The surface this nanobody covers is a largely hydrophobic stretch of β-strands, bordered by short helices and loops, on the EIIA component of the glucitol/sorbitol phosphotransferase system of Ligilactobacillus equi. The structures and binding effects described here may be plausible, but all are computed and none is measured.

Target sequence: MREGEEMLTIEIQSVGPKIKPTKDNFLILFKDDAPDSIKEVALIHNYQGDFPADYLKVGTKISFGQSQYTITKVGDLVTANLNEIGHTVFYFQDVPGDEAIMHNGIYLSPAQTPSLVAGDKIIFH

Starting nanobody, numbered sequentially rather than by an antibody scheme: QVQLQESGGGLVQAGGSLRLSCAASERSSSIQSMGWFRQAPGREREFLAQISWSYGSTYYAESVKDRTTISRDNAKNTVYLEMNNLNADDTGIYFCAASFILGVTGAEYYQYWGQGTQVTVSS

The predicted pose of the binder on its target:
Amino acid sequence: MREGEEMLTIEIQSVGPKIKPTKDNFLILFKDDAPDSIKEVALIHNYQGDFPADYLKVGTKISFGQSQYTITKVGDLVTANLNEIGHTVFYFQDVPGDEAIMHNGIYLSPAQTPSLVAGDKIIFH
Amino acid sequence: QVQLQESGGGLVQAGGSLRLSCAASERSSSIQSMGWFRQAPGREREFLAQISWSYGSTYYAESVKDRTTISRDNAKNTVYLEMNNLNADDTGIYFCAASFILGVTGAEYYQYWGQGTQVTVSS
């Protein structure tokens, strides 16, 4: 689908101090225009480009810093919310039954939430 | 500031149904989702349901999904909660809440809260 070494790269500008990767099985992503209360609980980015659908499908590889994951499910609002306001939730957990799918969620395997710091990258391969 | 006002609470017989409304004073472009929570005496607020304001997609807590519906009326800036087959464990204060985040359920992720409406289920 994608040619050569083309990748979509997001740099993390800040990591909310209330994020608990050893307890949380999700990470919230939000653009840098988020209110302060959201910055406390989210990964903040300033990516200005598009999120093409080709990067947002089952089987896509995503790196979070040094850790690598595979997309196992994509909620039906993810593309719209990422492109409109730079927001999604990453779930590091098994895909639940259809009725329990979070519509703004990207489900990832393995089920282990990464620890991240400002300057780390999220890379869609 | 968005203000939220719940209505429709009261006394309901076991086996009956409730329909709650939550009117929002305005639609902020920053609000991504609305949710319903409840709180029984001595317990923490329990997530029930979430709806996307823009898209109408819904998500339900497992414990209530079989008998609960969240819906919206965009023209009235109003969100509804319907719950059927009530029992005594459903007694509590029901809260409407709004969040800048879509896809998380903890009460700590909701920025605006209504005052709550009491629902009491009698046997």
């Amino acid at each position: 689908m994608r040619e050569g070494e083309e990748m979509l790269t997001i740099e993390i500008q800040s990591v909310g101090p209330k994020i608990k990767p050893t307890k949380d099985n999700f990470l919230i992503l939000f653009k840098d225009d988020a209110p302060d209360s959201i910055k406390e609980v989210a990964l903040i980015h300033n990516y200005q480009g598009d999120f093409p659908a080709d990067y947002l499908k089952v089987g896509t590889k995503i790196s979070f810093g040094q850790s690598q994951y595979t997309i196992t499910k994509v909620g039906d609002l993810v593309t719209a919310n990422l492109n409109e306001i730079g927001h999604t939730v990453f779930y590091f957990q098994d895909v639940p039954g259809d009725e329990a799918i979070m519509h703004n969620g990207i489900y990832l395997s393995p089920a282990q939430t990464p620890s991240l710091v400002a300057g780390d990258k999220i890379i869609f391969h | 500031q968005v203000q939220l006002q719940e209505s429709g609470g009261g006394l309901v017989q076991a086996g009956g149904s409730l329909r709650l409304s939550c009117a929002a004073s305005e639609r902020s472009s920053s609000i991504q989702s609305m949710g319903w929570f409840r709180q029984a005496p001595g317990r923490e607020r329990e997530f029930l349901a979430q709806i996307s304001w823009s898209y109408g997609s819904t998500y339900y807590a497992e414990s209530v999904k079989d008998r609960t519906t969240i819906s919206r009326d965009n023209a009235k800036n109003t969100v509804y909660l319907e719950m059927n087959n009530l029992n005594a464990d459903d007694t509590g204060i029901y809260f409407c809440a709004a969040s800048f985040i879509l896809g998380v359920t903890g009460a700590e992720y909701y920025q605006y809260w209504g005052q709550g409406t009491q629902v009491t289920v009698s046997s």

At the start, the binder's CDR3 lies across the target's strand residues F26, I28, H87, V89 and Y91 and reaches its helical I38 and V41. CDR2 meets the target's L77 and the loop around H103, while CDR1 touches the target's I85. Each trial makes one mutation in the binder and is compared with the parent, the best design up to that point.

The binder's G103, in CDR3, makes a backbone hydrogen bond to the target's Y91. What happens with G103R? The variant is predicted to bind far worse. No reliable pose emerges, so its contacts cannot be read. A likely explanation is that the loop runs too close to the target here to admit a side chain, or needs a backbone shape that glycine adopts most easily.

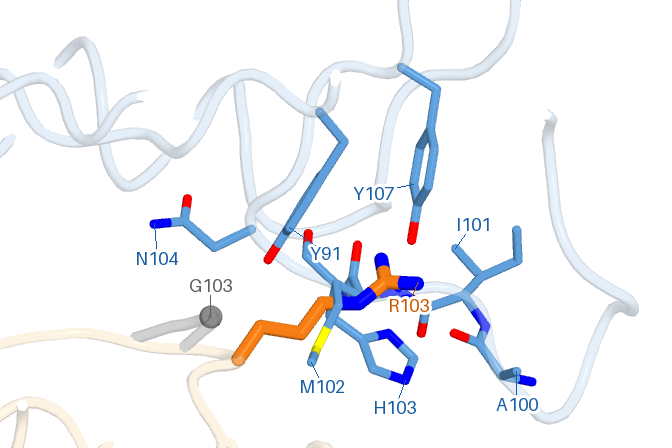
G103R laid onto the parent's pose near the target's Y91, M102, H103 and N104, with the old residue in gray, the new side chain in orange and target residues in blue. Dashes in these pictures mark polar contacts in a single prediction; the text goes by what most predictions agree on, which may be fewer bonds.

How does G103V fare, putting a smaller, uncharged side chain on the same residue that bonds to the target's Y91? It too is predicted to bind far worse, and the model cannot place it with confidence. Arginine's charge and length are therefore probably not the whole problem, since even a compact branched side chain appears not to fit.

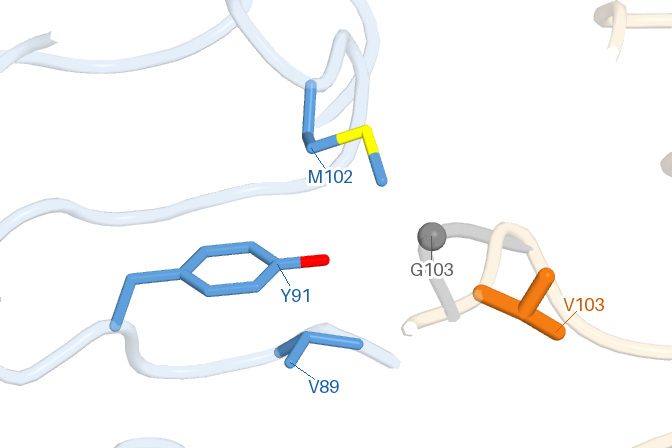
G103V with the target's V89, Y91 and M102.

In CDR1, the binder's Q32 rests against the target's I85. What follows from Q32N, which shortens the side chain by one carbon? This design is predicted to bind better and becomes the parent. The asparagine trades the I85 contact for a hydrogen bond to the target's N81, and the binder's F100 gains contact with the target's F30. The shorter amide seems to find a polar partner, and may let CDR3 settle closer.

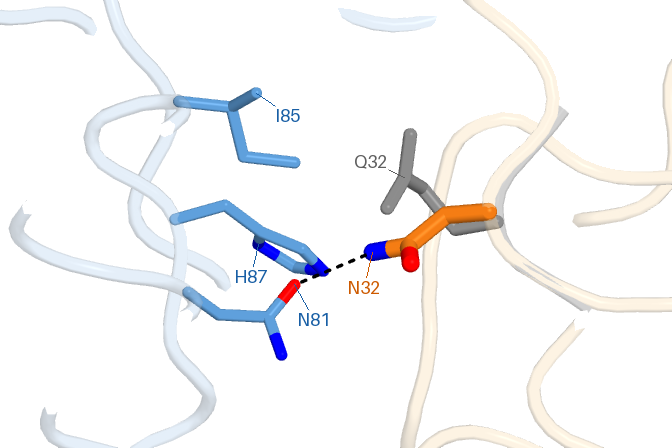
Q32N with the target's N81, I85 and H87.

The binder's S57, in CDR2, lies against the target's H103. What does S57Y do? Predicted binding improves, and the mutation is carried forward. Tyrosine keeps the H103 contact, extends to the target's L77 and D76, and hydrogen-bonds to D76. Elsewhere, the binder's I101 picks up the target's F30, while its Y55 slips off the target's A80 in this model. The gain probably comes from covering surface that serine is too short to reach.

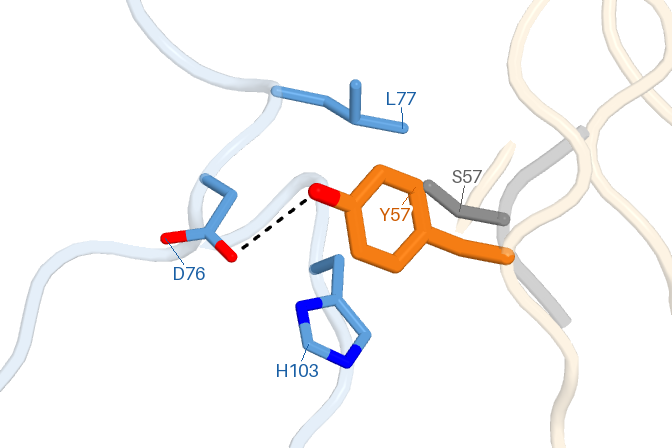
S57Y with the target's D76, L77 and H103.

The binder's F100, in CDR3, now sits against the target's F30, P35 and I38. How does F100L compare? The leucine variant is predicted to bind better, so the parent now carries Q32N, S57Y and F100L. Leucine touches the same residues, and the contacts alone do not explain the gain. A smaller, more flexible hydrophobic side chain may simply fit among them more comfortably than a rigid ring.

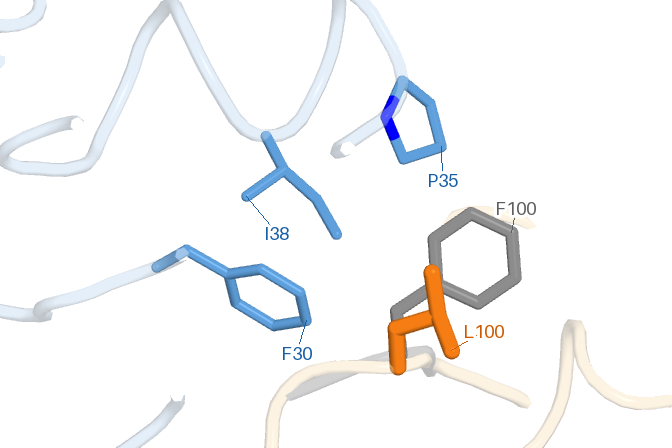
F100L with the target's F30, P35 and I38.

Late in CDR3, the binder's Q111 leans on the target's I38. What is the effect of Q111A? Predicted binding is essentially unchanged, and the parent stays. Alanine makes no lasting contact with the target, which suggests that the glutamine contributes little. The target's I38 also has hydrophobic partners in the binder's L100 and I101.

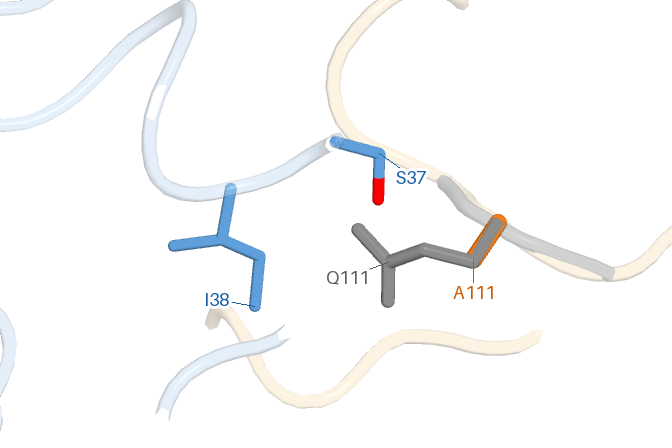
Q111A with the target's S37 and I38.

The binder's Y109, also in CDR3, covers the target's F26, I28 and V41. What comes of enlarging its ring system with Y109W? The design is predicted to bind far worse. Tryptophan reaches the same residues, so no lost contact accounts for the drop. Its broader ring may sit awkwardly in a space that suits tyrosine, without gaining any new partner.

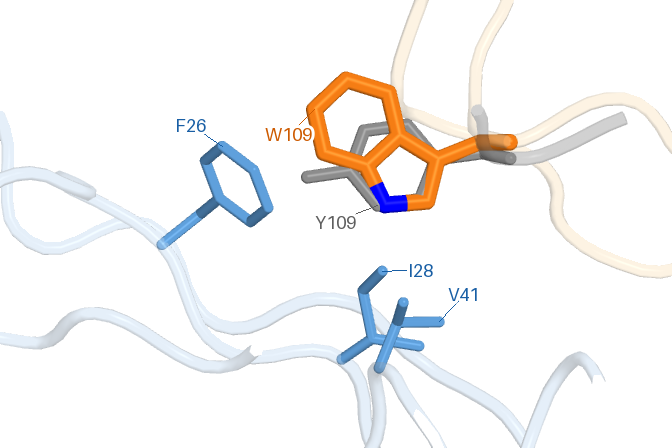
Y109W with the target's F26, I28 and V41.

The binder's I101 lies in CDR3 among the target's I28, F30, I38 and H87. How does the interface respond to I101N? Predicted binding falls sharply. Asparagine only grazes those residues and the target's V89, and the binder's neighboring L100 loses contact with the target's I38. An amide in this mostly nonpolar hollow probably gives up water without finding a hydrogen-bond partner, and it fills the space less well than isoleucine.

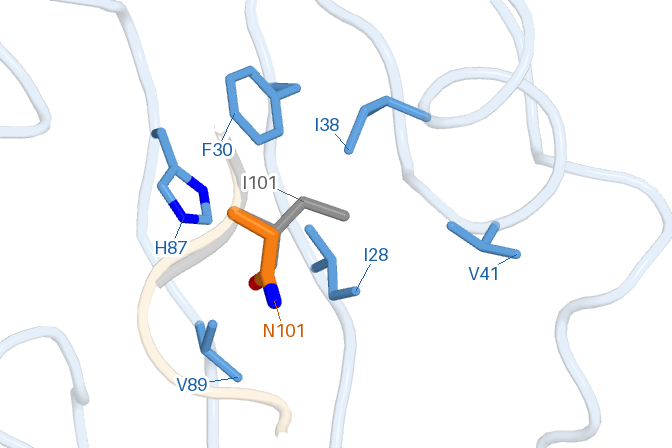
I101N with the target's I28, F30, I38, V41, H87 and V89.

The current parent still has G103, whose backbone bonds to the target's Y91. What does G103V do in this updated background? Once more the variant is predicted to bind far worse, with no dependable pose. The mutations adopted elsewhere do not rescue it, which supports the idea of a local need for glycine.

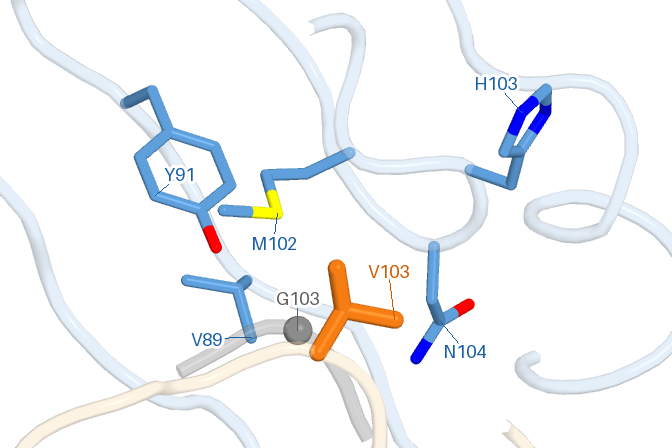
G103V with the target's V89, Y91, M102, H103 and N104.

In CDR2, the binder's S52 just brushes the target's L77. What results from the longer side chain of S52Q? This variant is predicted to bind far worse. Glutamine does press against L77, but the binder's N32 loses its hydrogen bond to the target's N81, its Y57 stops packing against the target's D76, and its L100 leaves the target's F30. Extra bulk here seems to disturb all three binding loops, costing more than one added contact returns.

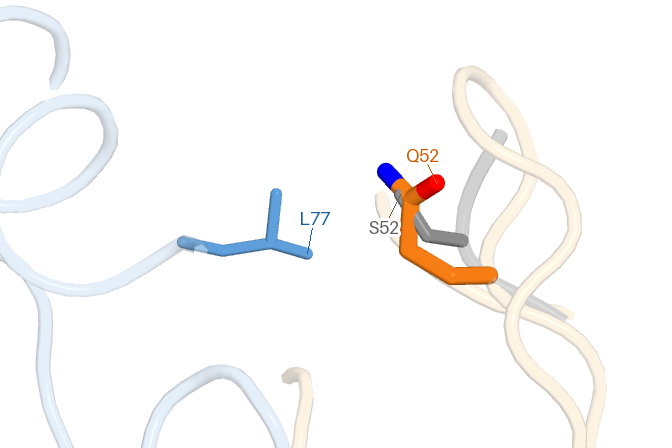
S52Q with the target's L77.

What about S52A, which removes the hydroxyl from that serine at the edge of the target's L77? The design is predicted to bind about as well as the parent, which is retained. Alanine makes the same glancing contact. The hydroxyl appears dispensable, and small size is probably what matters.

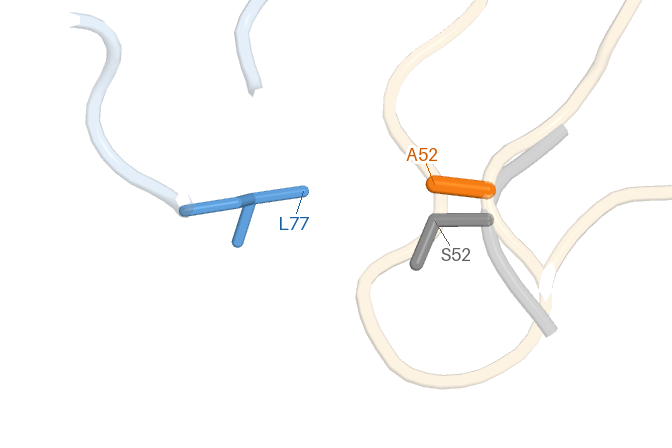
S52A with the target's L77.

The binder's Y57 lies against the target's D76, L77 and H103 and hydrogen-bonds to D76. What happens when Y57F takes away its hydroxyl? There is no real change in predicted binding, and tyrosine stays. Phenylalanine loses the hydrogen bond but keeps the packing. That bond seems to add little, as often happens where water can serve as an alternative partner.

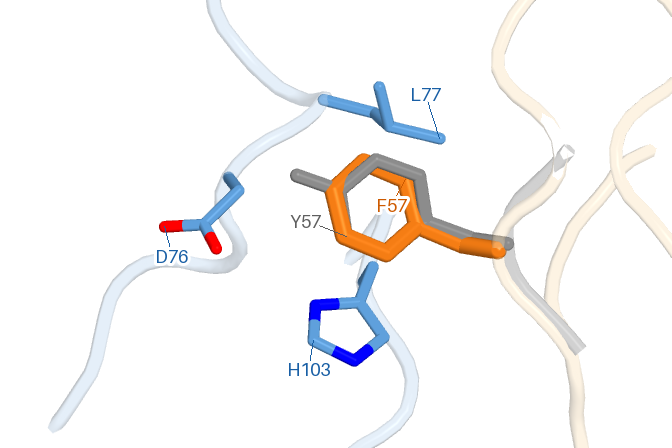
Y57F with the target's D76, L77 and H103.

How does Y57N perform, replacing the ring that spans the target's D76, L77 and H103 with a small amide? It is predicted to bind about the same, leaving the parent in place. Asparagine hydrogen-bonds to both D76 and H103 and still packs against L77 and H103, while the backbone of the binder's T58 gains a bond to the target's H103. Polar contacts apparently can make up for the missing ring.

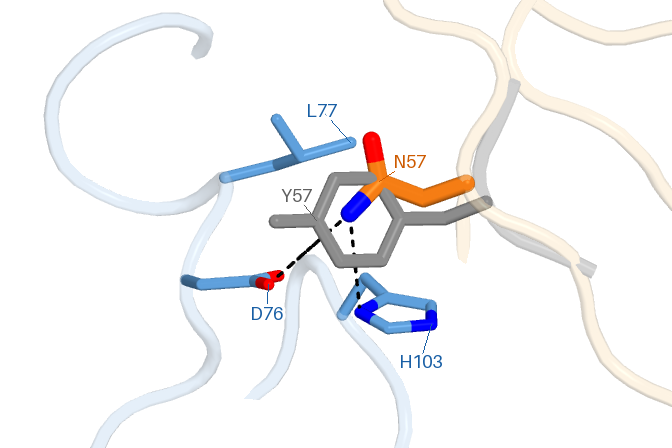
Y57N with the target's D76, L77 and H103.

And what does Y57H bring, with a smaller, polar ring where tyrosine meets the target's D76, L77 and H103? Predicted binding again holds level, and the parent is unchanged. Histidine keeps L77 and H103 but lets go of D76, and the binder's N32 gains contact with the target's I85. Tyrosine, phenylalanine, asparagine and histidine all reach L77, which the original serine does not, so bridging L77 and H103 is the likeliest source of their shared advantage.

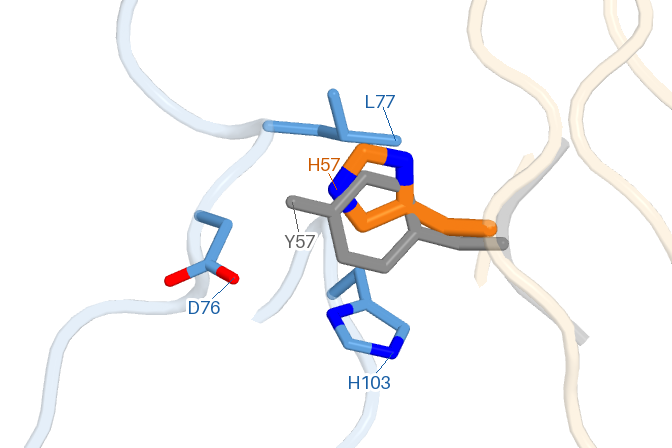
Y57H with the target's D76, L77 and H103.

Back at the binder's S52, lightly touching the target's L77, what is the effect of the added methyl group in S52T? The variant is predicted to bind worse. Threonine holds no steady contact with the target, and the hydrogen bonds from the binder's N32 to the target's N81 and from the binder's L102 backbone to the target's N104 disappear. As with glutamine, the damage shows up in other loops, suggesting that anything larger than serine crowds the binder's own structure.

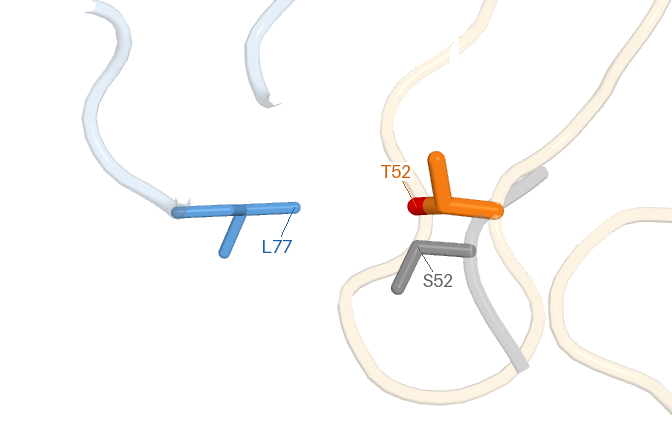
S52T with the target's L77.

The binder's Y109 spreads over the target's F26, I28 and V41. How does the design fare with Y109S? It is predicted to bind worse. Serine retains only a faint touch on I28, probably leaving this hydrophobic patch uncovered. Tryptophan costs even more, so the site seems to reward a side chain of the right size and shape rather than bulk alone.

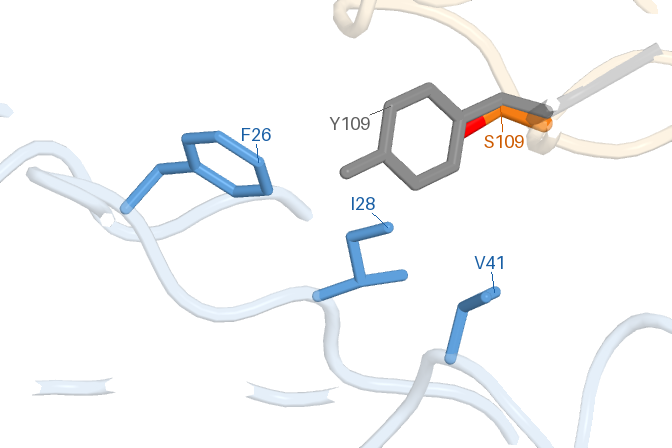
Y109S with the target's F26, I28 and V41.

The best design overall carries Q32N, S57Y and F100L, and is predicted to bind far better than the starting nanobody, with a confidently modelled interface.

Final sequence: QVQLQESGGGLVQAGGSLRLSCAASERSSSINSMGWFRQAPGREREFLAQISWSYGYTYYAESVKDRTTISRDNAKNTVYLEMNNLNADDTGIYFCAASLILGVTGAEYYQYWGQGTQVTVSS

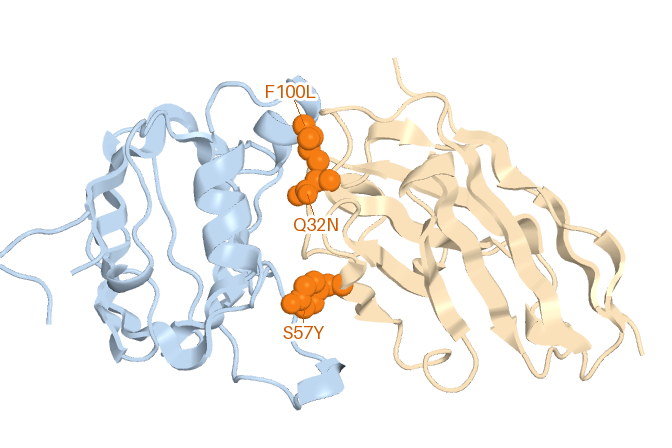
The final complex, with the target in pale blue, the binder in pale orange and the side chains changed by Q32N, S57Y and F100L as orange spheres.

For this target, the predictions favor a closely fitted, hydrophobic CDR3. That means leucine at binder position 100 against the target's F30, P35 and I38, isoleucine at 101 in the hollow by the target's I28 and H87, and tyrosine at 109 over the target's F26, I28 and V41. The binder's V104 adds to this packing, though it is never varied. Backbone hydrogen bonds anchor the loop, from the binder's L102 to the target's H87 and N104, and from its G103 to the target's Y91.

Around that core, the predictions favor a short amide at binder position 32 facing the target's N81, and a side chain at 57, aromatic or polar, that reaches both the target's L77 and its H103. Binder position 52 does best with serine or alanine, while 111 tolerates trimming. The changes they argue against are replacing glycine at 103, putting a polar residue at 101, adding bulk at 52, and making the side chain at 109 either larger or much smaller.